Interviewer: A glutamine near the end of a target helix meets both chains of this antibody Fv. The target is an Hpt domain-containing protein from Uliginosibacterium, possibly just one domain of it.

Its sequence is: MEIDLSRYLPQYFEESASCVQRLTESLEHLLQDGWDAATADAASRAAHCIKGNSGAFGFNEIGALAAELEYALRHAGRGYDTQNAAFIADCHAARQLLEKLLDARLRGLGIDAGAAQAAAIQLQRWQLQQGVCNDRA

The starting Fv is: VH: QVQLQESGPGLVAPSQSLSITCTVSGFSLTSNSVNWVRQPPGKGLEWLGMIRTSGSTKYNSALKSRLSISKDNSKSQVFLKMNSLHTDDTARYYCARLELGGMDYWGQGTTLTVSS VL: DIVLTQSPASLSASVGETVTITCRASGNVNNILAWYQQKQGKSPQLLVYYADRLADGVPSRFSGSGSGTQYSLKINSLQPDDFGSYYCQHLRGSPFTFGGGTKLEIK

How do they fit together?

Designer: Every structure and binding effect here is computed, and none is measured. Numbering runs sequentially along each chain, and binder residues always carry VH or VL.

That glutamine, target Gln32, hydrogen-bonds with VH Arg52 and rests against VH Met50 and VL Phe96. Salt bridges join VH Arg52 to target Asp33, VH Glu99 to target Arg95, and VL Arg53 to target Asp90. VL Ile32 and VL Tyr50 cover target Leu31.

Interviewer: With VH Ser31 to Asp and VH Ser54 to Arg, would the complex be more or less stable?

Designer: Far less stable, by prediction. The serines only graze target Thr24 and Glu25, respectively, yet the mutant has no reliable bound arrangement. Such light contacts don't explain the drop, and neither mutation can be singled out.

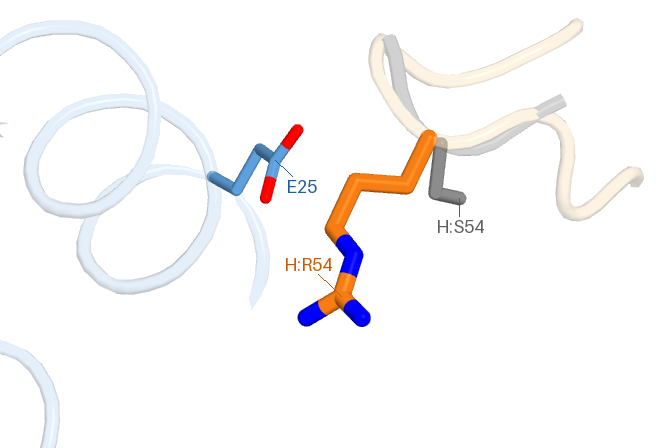
VH Ser54 to Arg beside target Glu25, with the old side chain gray, the new one orange and target residues blue. Here and below, any dashes link polar atoms that lie close in one sampled model; only those that persist from model to model count as bonds in the text.

Interviewer: Assess whether VH Thr30 to Glu with VH Glu99 to Trp damages binding.

Designer: It does; predicted binding suffers badly, with no dependable pose. VH Thr30 normally leans on target Gln21, and VH Glu99 pairs with target Arg95. Tryptophan cannot form that salt bridge, a plausible cost, though either mutation could contribute.

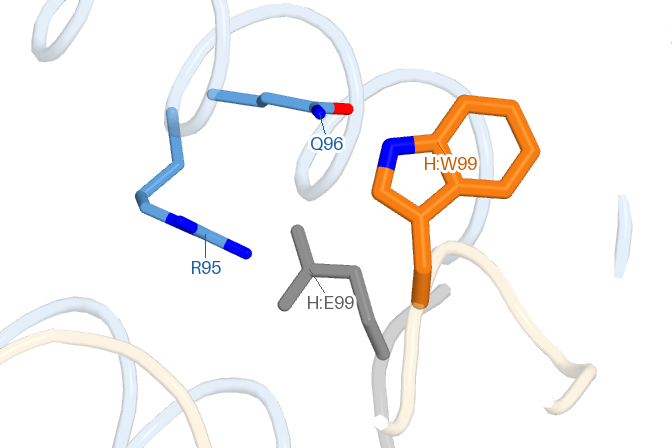
VH Glu99 to Trp near target Arg95 and Gln96.

Interviewer: Is VH Leu98 to Ile with VH Leu100 to Tyr tolerated without loss of affinity?

Designer: No, predicted affinity falls sharply. In CDR-H3, VH Leu98 skims target Gln32, while VH Leu100 fits against target His92 and Gln96. Tyrosine may be too bulky there, but the mutant's placement is too uncertain to tell.

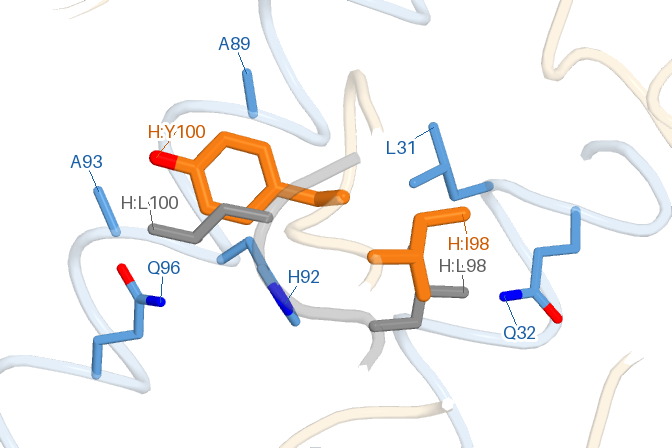
VH Leu100 to Tyr and VH Leu98 to Ile near target Gln32, His92 and Gln96.

Interviewer: Label VH Leu100 to Gly with VL Tyr50 to Gln as gain, loss or neutral.

Designer: A large predicted loss, without a convincing complex. Glycine removes the side chain lying against target His92 and Gln96, and glutamine replaces the ring covering target Leu31 and Ala89. Both presumably sacrifice nonpolar packing.

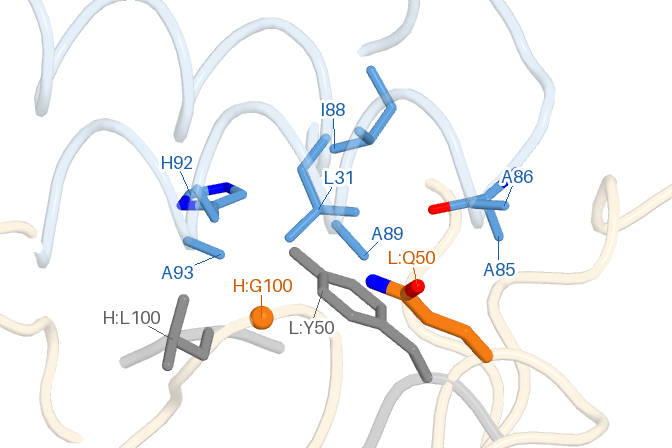
VL Tyr50 to Gln and VH Leu100 to Gly near target Leu31, Ala89 and His92.

Interviewer: Frankly, is VL Tyr50 to Trp with VL Arg92 to Thr bad news for binding?

Designer: Yes, modelled binding suffers greatly, and no trustworthy pose emerges. The larger ring may not fit tyrosine's place against target Leu31 and Ala89. VL Arg92 only brushes target Gln32 here, but its replacement could matter too.

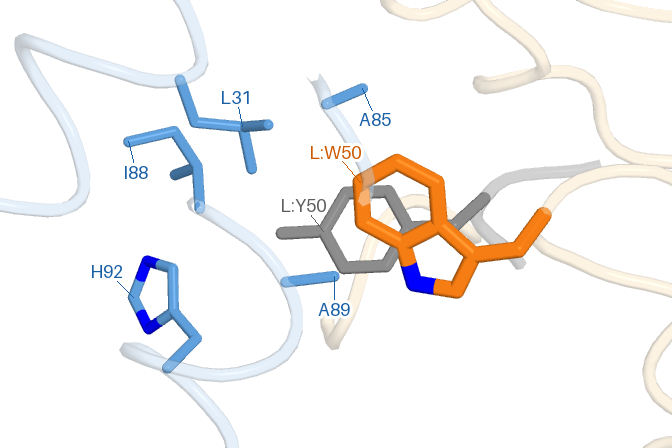
VL Tyr50 to Trp near target Leu31, Ala89 and His92.

Interviewer: Would VL Ser94 to Asn make the complex more or less stable?

Designer: More stable in the prediction, so this replaces the start as the working design. Neither side chain holds a lasting target contact. Elsewhere, VH Ser31 gains a hydrogen bond to target Glu99, VH Arg52 settles against target Glu25, and the VH Thr53 backbone bonds to target Gln21. The benefit seems indirect.

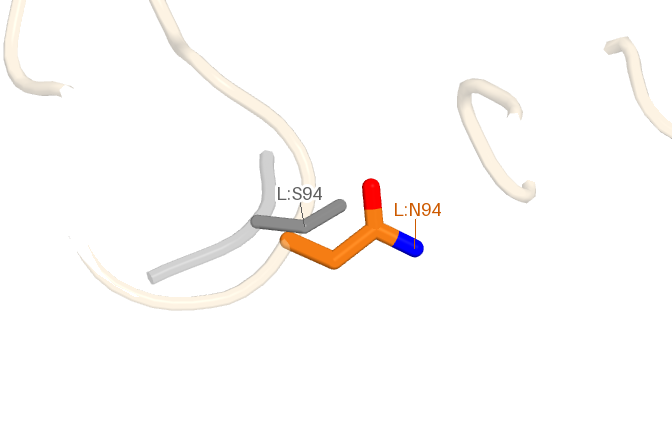
VL Ser94 to Asn, with no target residue close enough to draw.

Interviewer: Does VH Lys58 to Gln with VL Gly93 to Gln damage binding?

Designer: It does, severely in the prediction, leaving no credible pose. In the working design, VH Lys58 hydrogen-bonds to target Gln32 and pairs with target Asp33, while VL Gly93 bonds backbone to backbone with that same glutamine. Losing the charge or glycine's backbone freedom could be responsible.

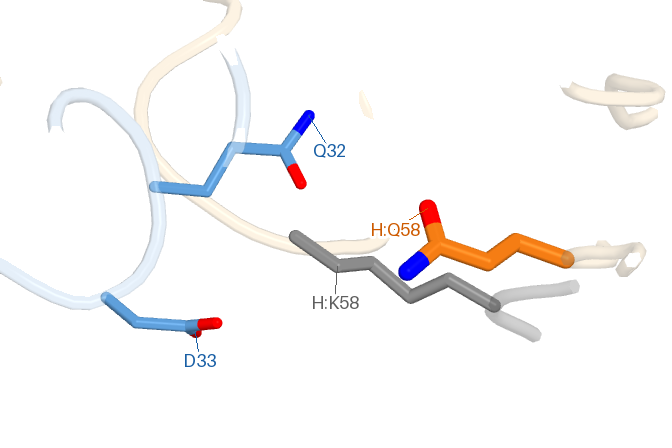
VH Lys58 to Gln beside target Gln32 and Asp33.

Interviewer: Is VL Ile32 to Val with VL Asp52 to Ser tolerated?

Designer: Yes, and predicted affinity even improves, so both join the working design. The shorter valine keeps target Leu31 but lets go of target Ala85. VL position 52 has no persistent contact either way. Meanwhile, VH Arg52 gains a salt bridge to target Glu28, VH Glu99 meets target His92, and VH Leu100 reaches target Leu27. The Fv may seat better, though neither mutation can take sole credit.

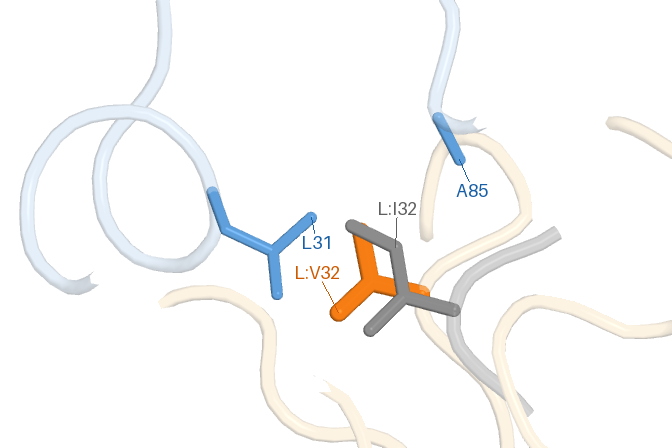
VL Ile32 to Val beside target Leu31 and Ala85.

Interviewer: Is VL Gly93 to Arg a gain, a loss or neutral?

Designer: A predicted loss. The backbone bond to target Gln32 gives way to a glancing touch, and neighbouring VL Arg92 releases target Leu31 and Gln32. VH Arg52 also switches from target Glu28 to Asp33. Glycine probably permits a loop shape that long side chains disfavor, consistent with the earlier glutamine.

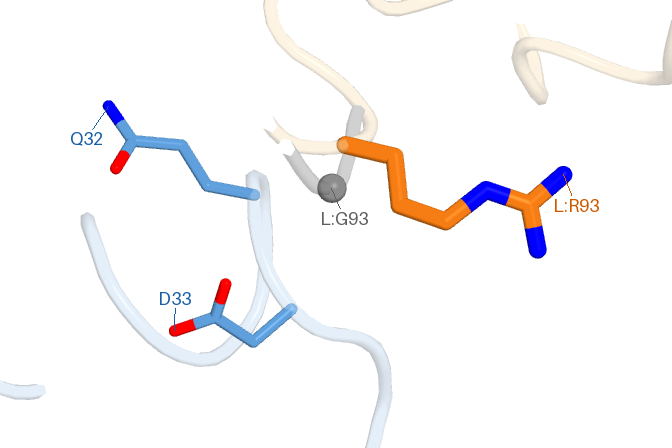
VL Gly93 to Arg beside target Gln32 and Asp33.

Interviewer: Plainly, is VL Tyr50 to Arg bad news?

Designer: Yes, computed binding drops steeply. Tyrosine spans target Leu31, Ala85 and Ala89, whereas arginine retains only Ala89. VH Arg52 also loses its bonds to target Glu28 and Gln32. This nonpolar patch seems to suit tyrosine's ring better than a flexible, charged chain.

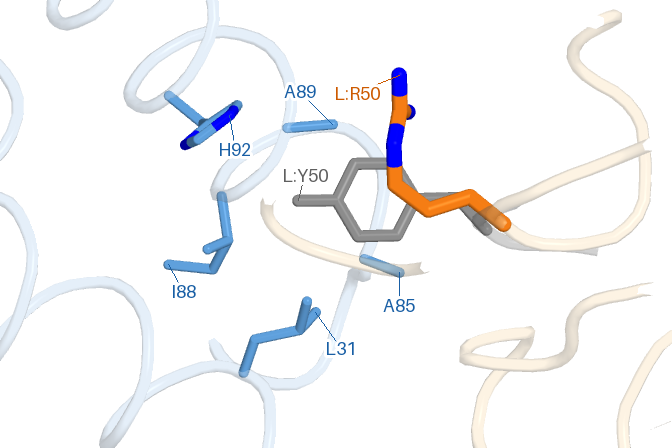
VL Tyr50 to Arg near target Leu31, Ala85 and Ala89.

Interviewer: With VH Ser56 to Ala and VL Arg92 to Glu, is the complex more or less stable?

Designer: Much less stable, as modelled. Alanine lacks the hydroxyl that bonds to target Glu25. VL Arg92 bonds to the backbone of target Leu31 and lies against Gln32, but glutamate hardly reaches either. VH Arg52 again trades target Glu28 for Asp33. Either mutation's lost hydrogen bond could contribute.

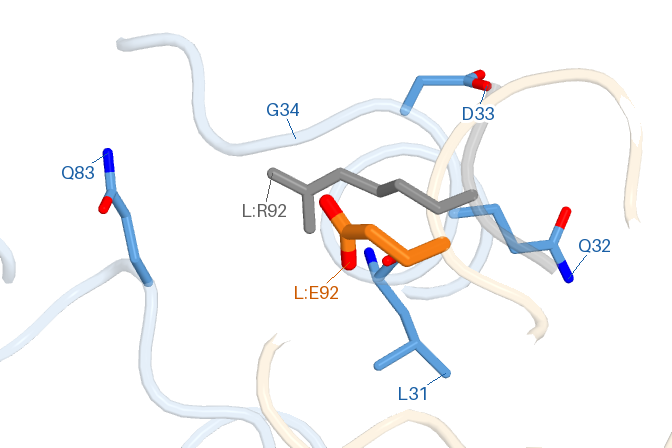
VL Arg92 to Glu near target Leu31, Gln32 and Asp33.

Interviewer: Assess whether VH Lys58 to Gln with VH Leu100 to Ile harms binding.

Designer: It does; predicted binding suffers. Glutamine exchanges the salt bridge with target Asp33 for a hydrogen bond to Gln32. Isoleucine keeps target His92 but loses Leu27 and Glu28, perhaps because it branches closer to the backbone. The effects of charge and shape can't be separated here.

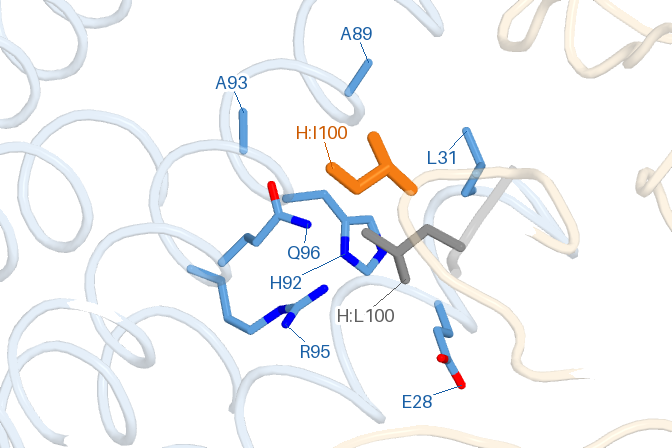
VH Leu100 to Ile near target Glu28, Leu31 and His92.

Interviewer: Is VH Ser54 to Leu tolerated without losing affinity?

Designer: Yes, predicted affinity is about unchanged. Leucine gives up the side-chain hydrogen bond to target Glu25, keeps the backbone one, and lies across target Gln21, Arg22 and Glu25. CDR-H3 loses some packing, so gains and losses may cancel. The working design keeps serine.

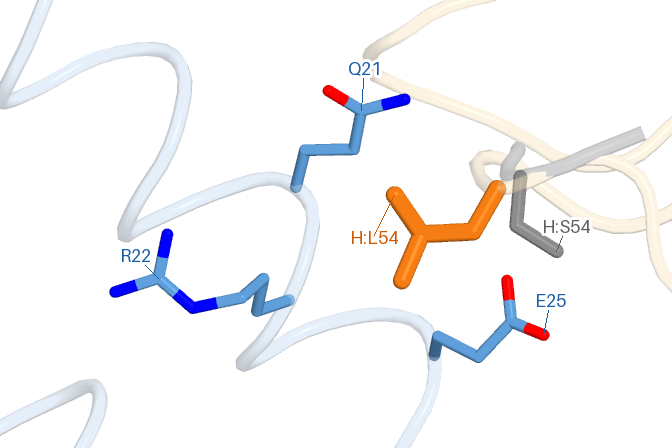
VH Ser54 to Leu beside target Gln21, Arg22 and Glu25.

Interviewer: Label VL Arg92 to Phe with VL Phe96 to Val: gain, loss or neutral?

Designer: Loss, by prediction. The new phenylalanine touches target Gly34 but cannot supply arginine's hydrogen bond to the target Leu31 backbone. Valine lacks the old ring's steady contact with target Gln32. Together they appear to loosen CDR-L3's hold on the helix end.

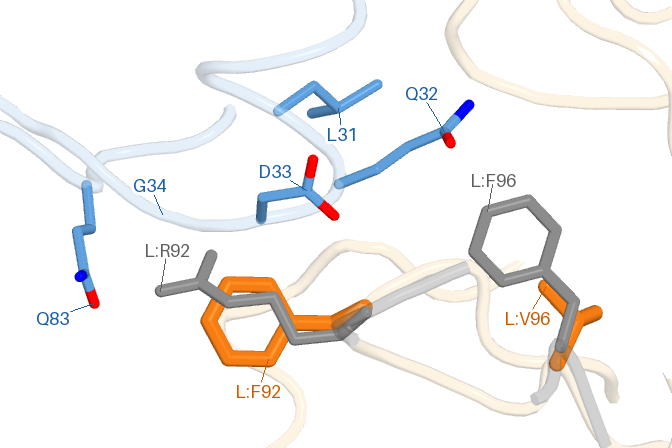
VL Arg92 to Phe and VL Phe96 to Val near target Leu31, Gln32 and Gly34.

Interviewer: Honestly, is VH Leu98 to Phe bad news?

Designer: No, it's neutral news for predicted binding. The ring presses against target Glu28, which leucine only skims. However, VH Leu100 loses target Leu27 and Glu28 while gaining Gln96, so packing seems merely redistributed. The mutation isn't carried forward.

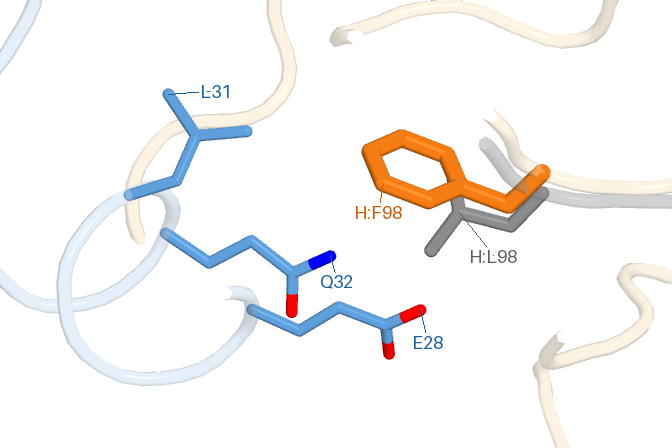
VH Leu98 to Phe near target Glu28, Leu31 and Gln32.

Interviewer: Would VL Leu91 to Ile leave the complex more or less stable?

Designer: About equally stable in the prediction. Both isomers make only faint contact with target Leu31 and Gln32, so their branching probably matters little. The working design retains leucine.

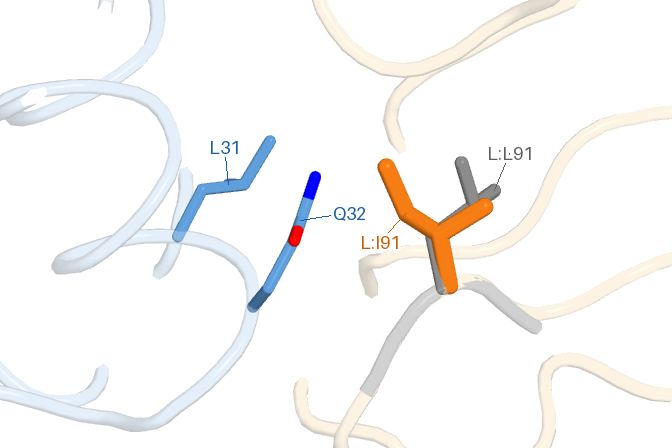
VL Leu91 to Ile beside target Leu31 and Gln32.

Interviewer: Does VH Asn32 to Tyr with VH Thr53 to Leu damage binding?

Designer: It doesn't; predicted binding improves, and both are kept. Tyrosine just reaches target Glu99, where asparagine has no regular contact. Leucine gives up threonine's hydrogen bond to target Glu25 but extends its packing from Gln21 to Thr24 as well. VH Thr30 gains a hydrogen bond to target Gln21. Broader coverage of the helix may help, though neither mutation is isolated.

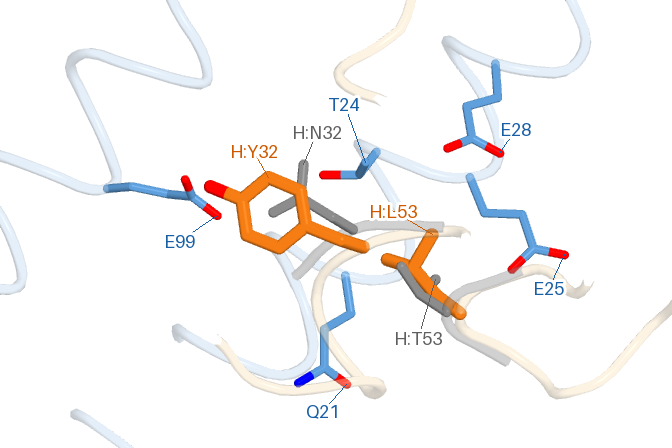
VH Thr53 to Leu and VH Asn32 to Tyr near target Gln21, Thr24, Glu25 and Glu99.

Interviewer: Which design comes out best overall?

Designer: The one combining VL Ser94 to Asn, VL Ile32 to Val, VL Asp52 to Ser, VH Asn32 to Tyr and VH Thr53 to Leu. It is predicted to bind far better than the start, with a confidently modelled interface.

Its sequence is: VH: QVQLQESGPGLVAPSQSLSITCTVSGFSLTSYSVNWVRQPPGKGLEWLGMIRLSGSTKYNSALKSRLSISKDNSKSQVFLKMNSLHTDDTARYYCARLELGGMDYWGQGTTLTVSS VL: DIVLTQSPASLSASVGETVTITCRASGNVNNVLAWYQQKQGKSPQLLVYYASRLADGVPSRFSGSGSGTQYSLKINSLQPDDFGSYYCQHLRGNPFTFGGGTKLEIK

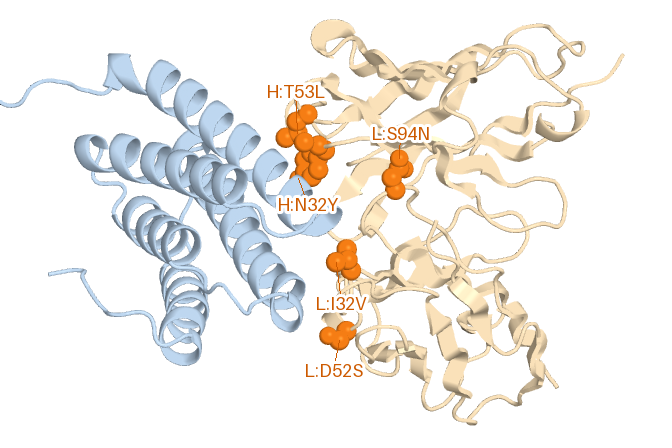
The whole final complex, with the target pale blue, the binder pale orange and side chains that differ from the start as orange spheres.

Interviewer: What does this target want from a binder?

Designer: At the helix end around target Leu31 and Gln32, the predictions favor backbone hydrogen bonding supported by packing: a long donor at VL Arg92, flexibility at VL Gly93 and a ring at VL Phe96. On the neighbouring surface of target Leu27, Leu31, Ala89 and His92, they favor the shapes of VL Tyr50, VH Leu100 and the compact VL Val32.

The target's charged residues are met by polar partners. VH Ser54 and VH Ser56 bond to Glu25, VH Ser33 and VH Arg52 to Glu28, VH Lys58 to Asp33, VL Arg53 to Asp90, and VH Glu99 to Arg95. Near target Gln21 there is room for nonpolar bulk such as VH Leu53.

The clearest things to avoid are arginine in place of VL Tyr50 or VL Gly93, since single mutations show those predicted losses. Paired mutations also argue, less firmly, against reshaping VH Leu100 or replacing the charged VH Lys58, VH Glu99 and VL Arg92. Overall, the predictions favor keeping these central contacts intact while adjusting the residues around them.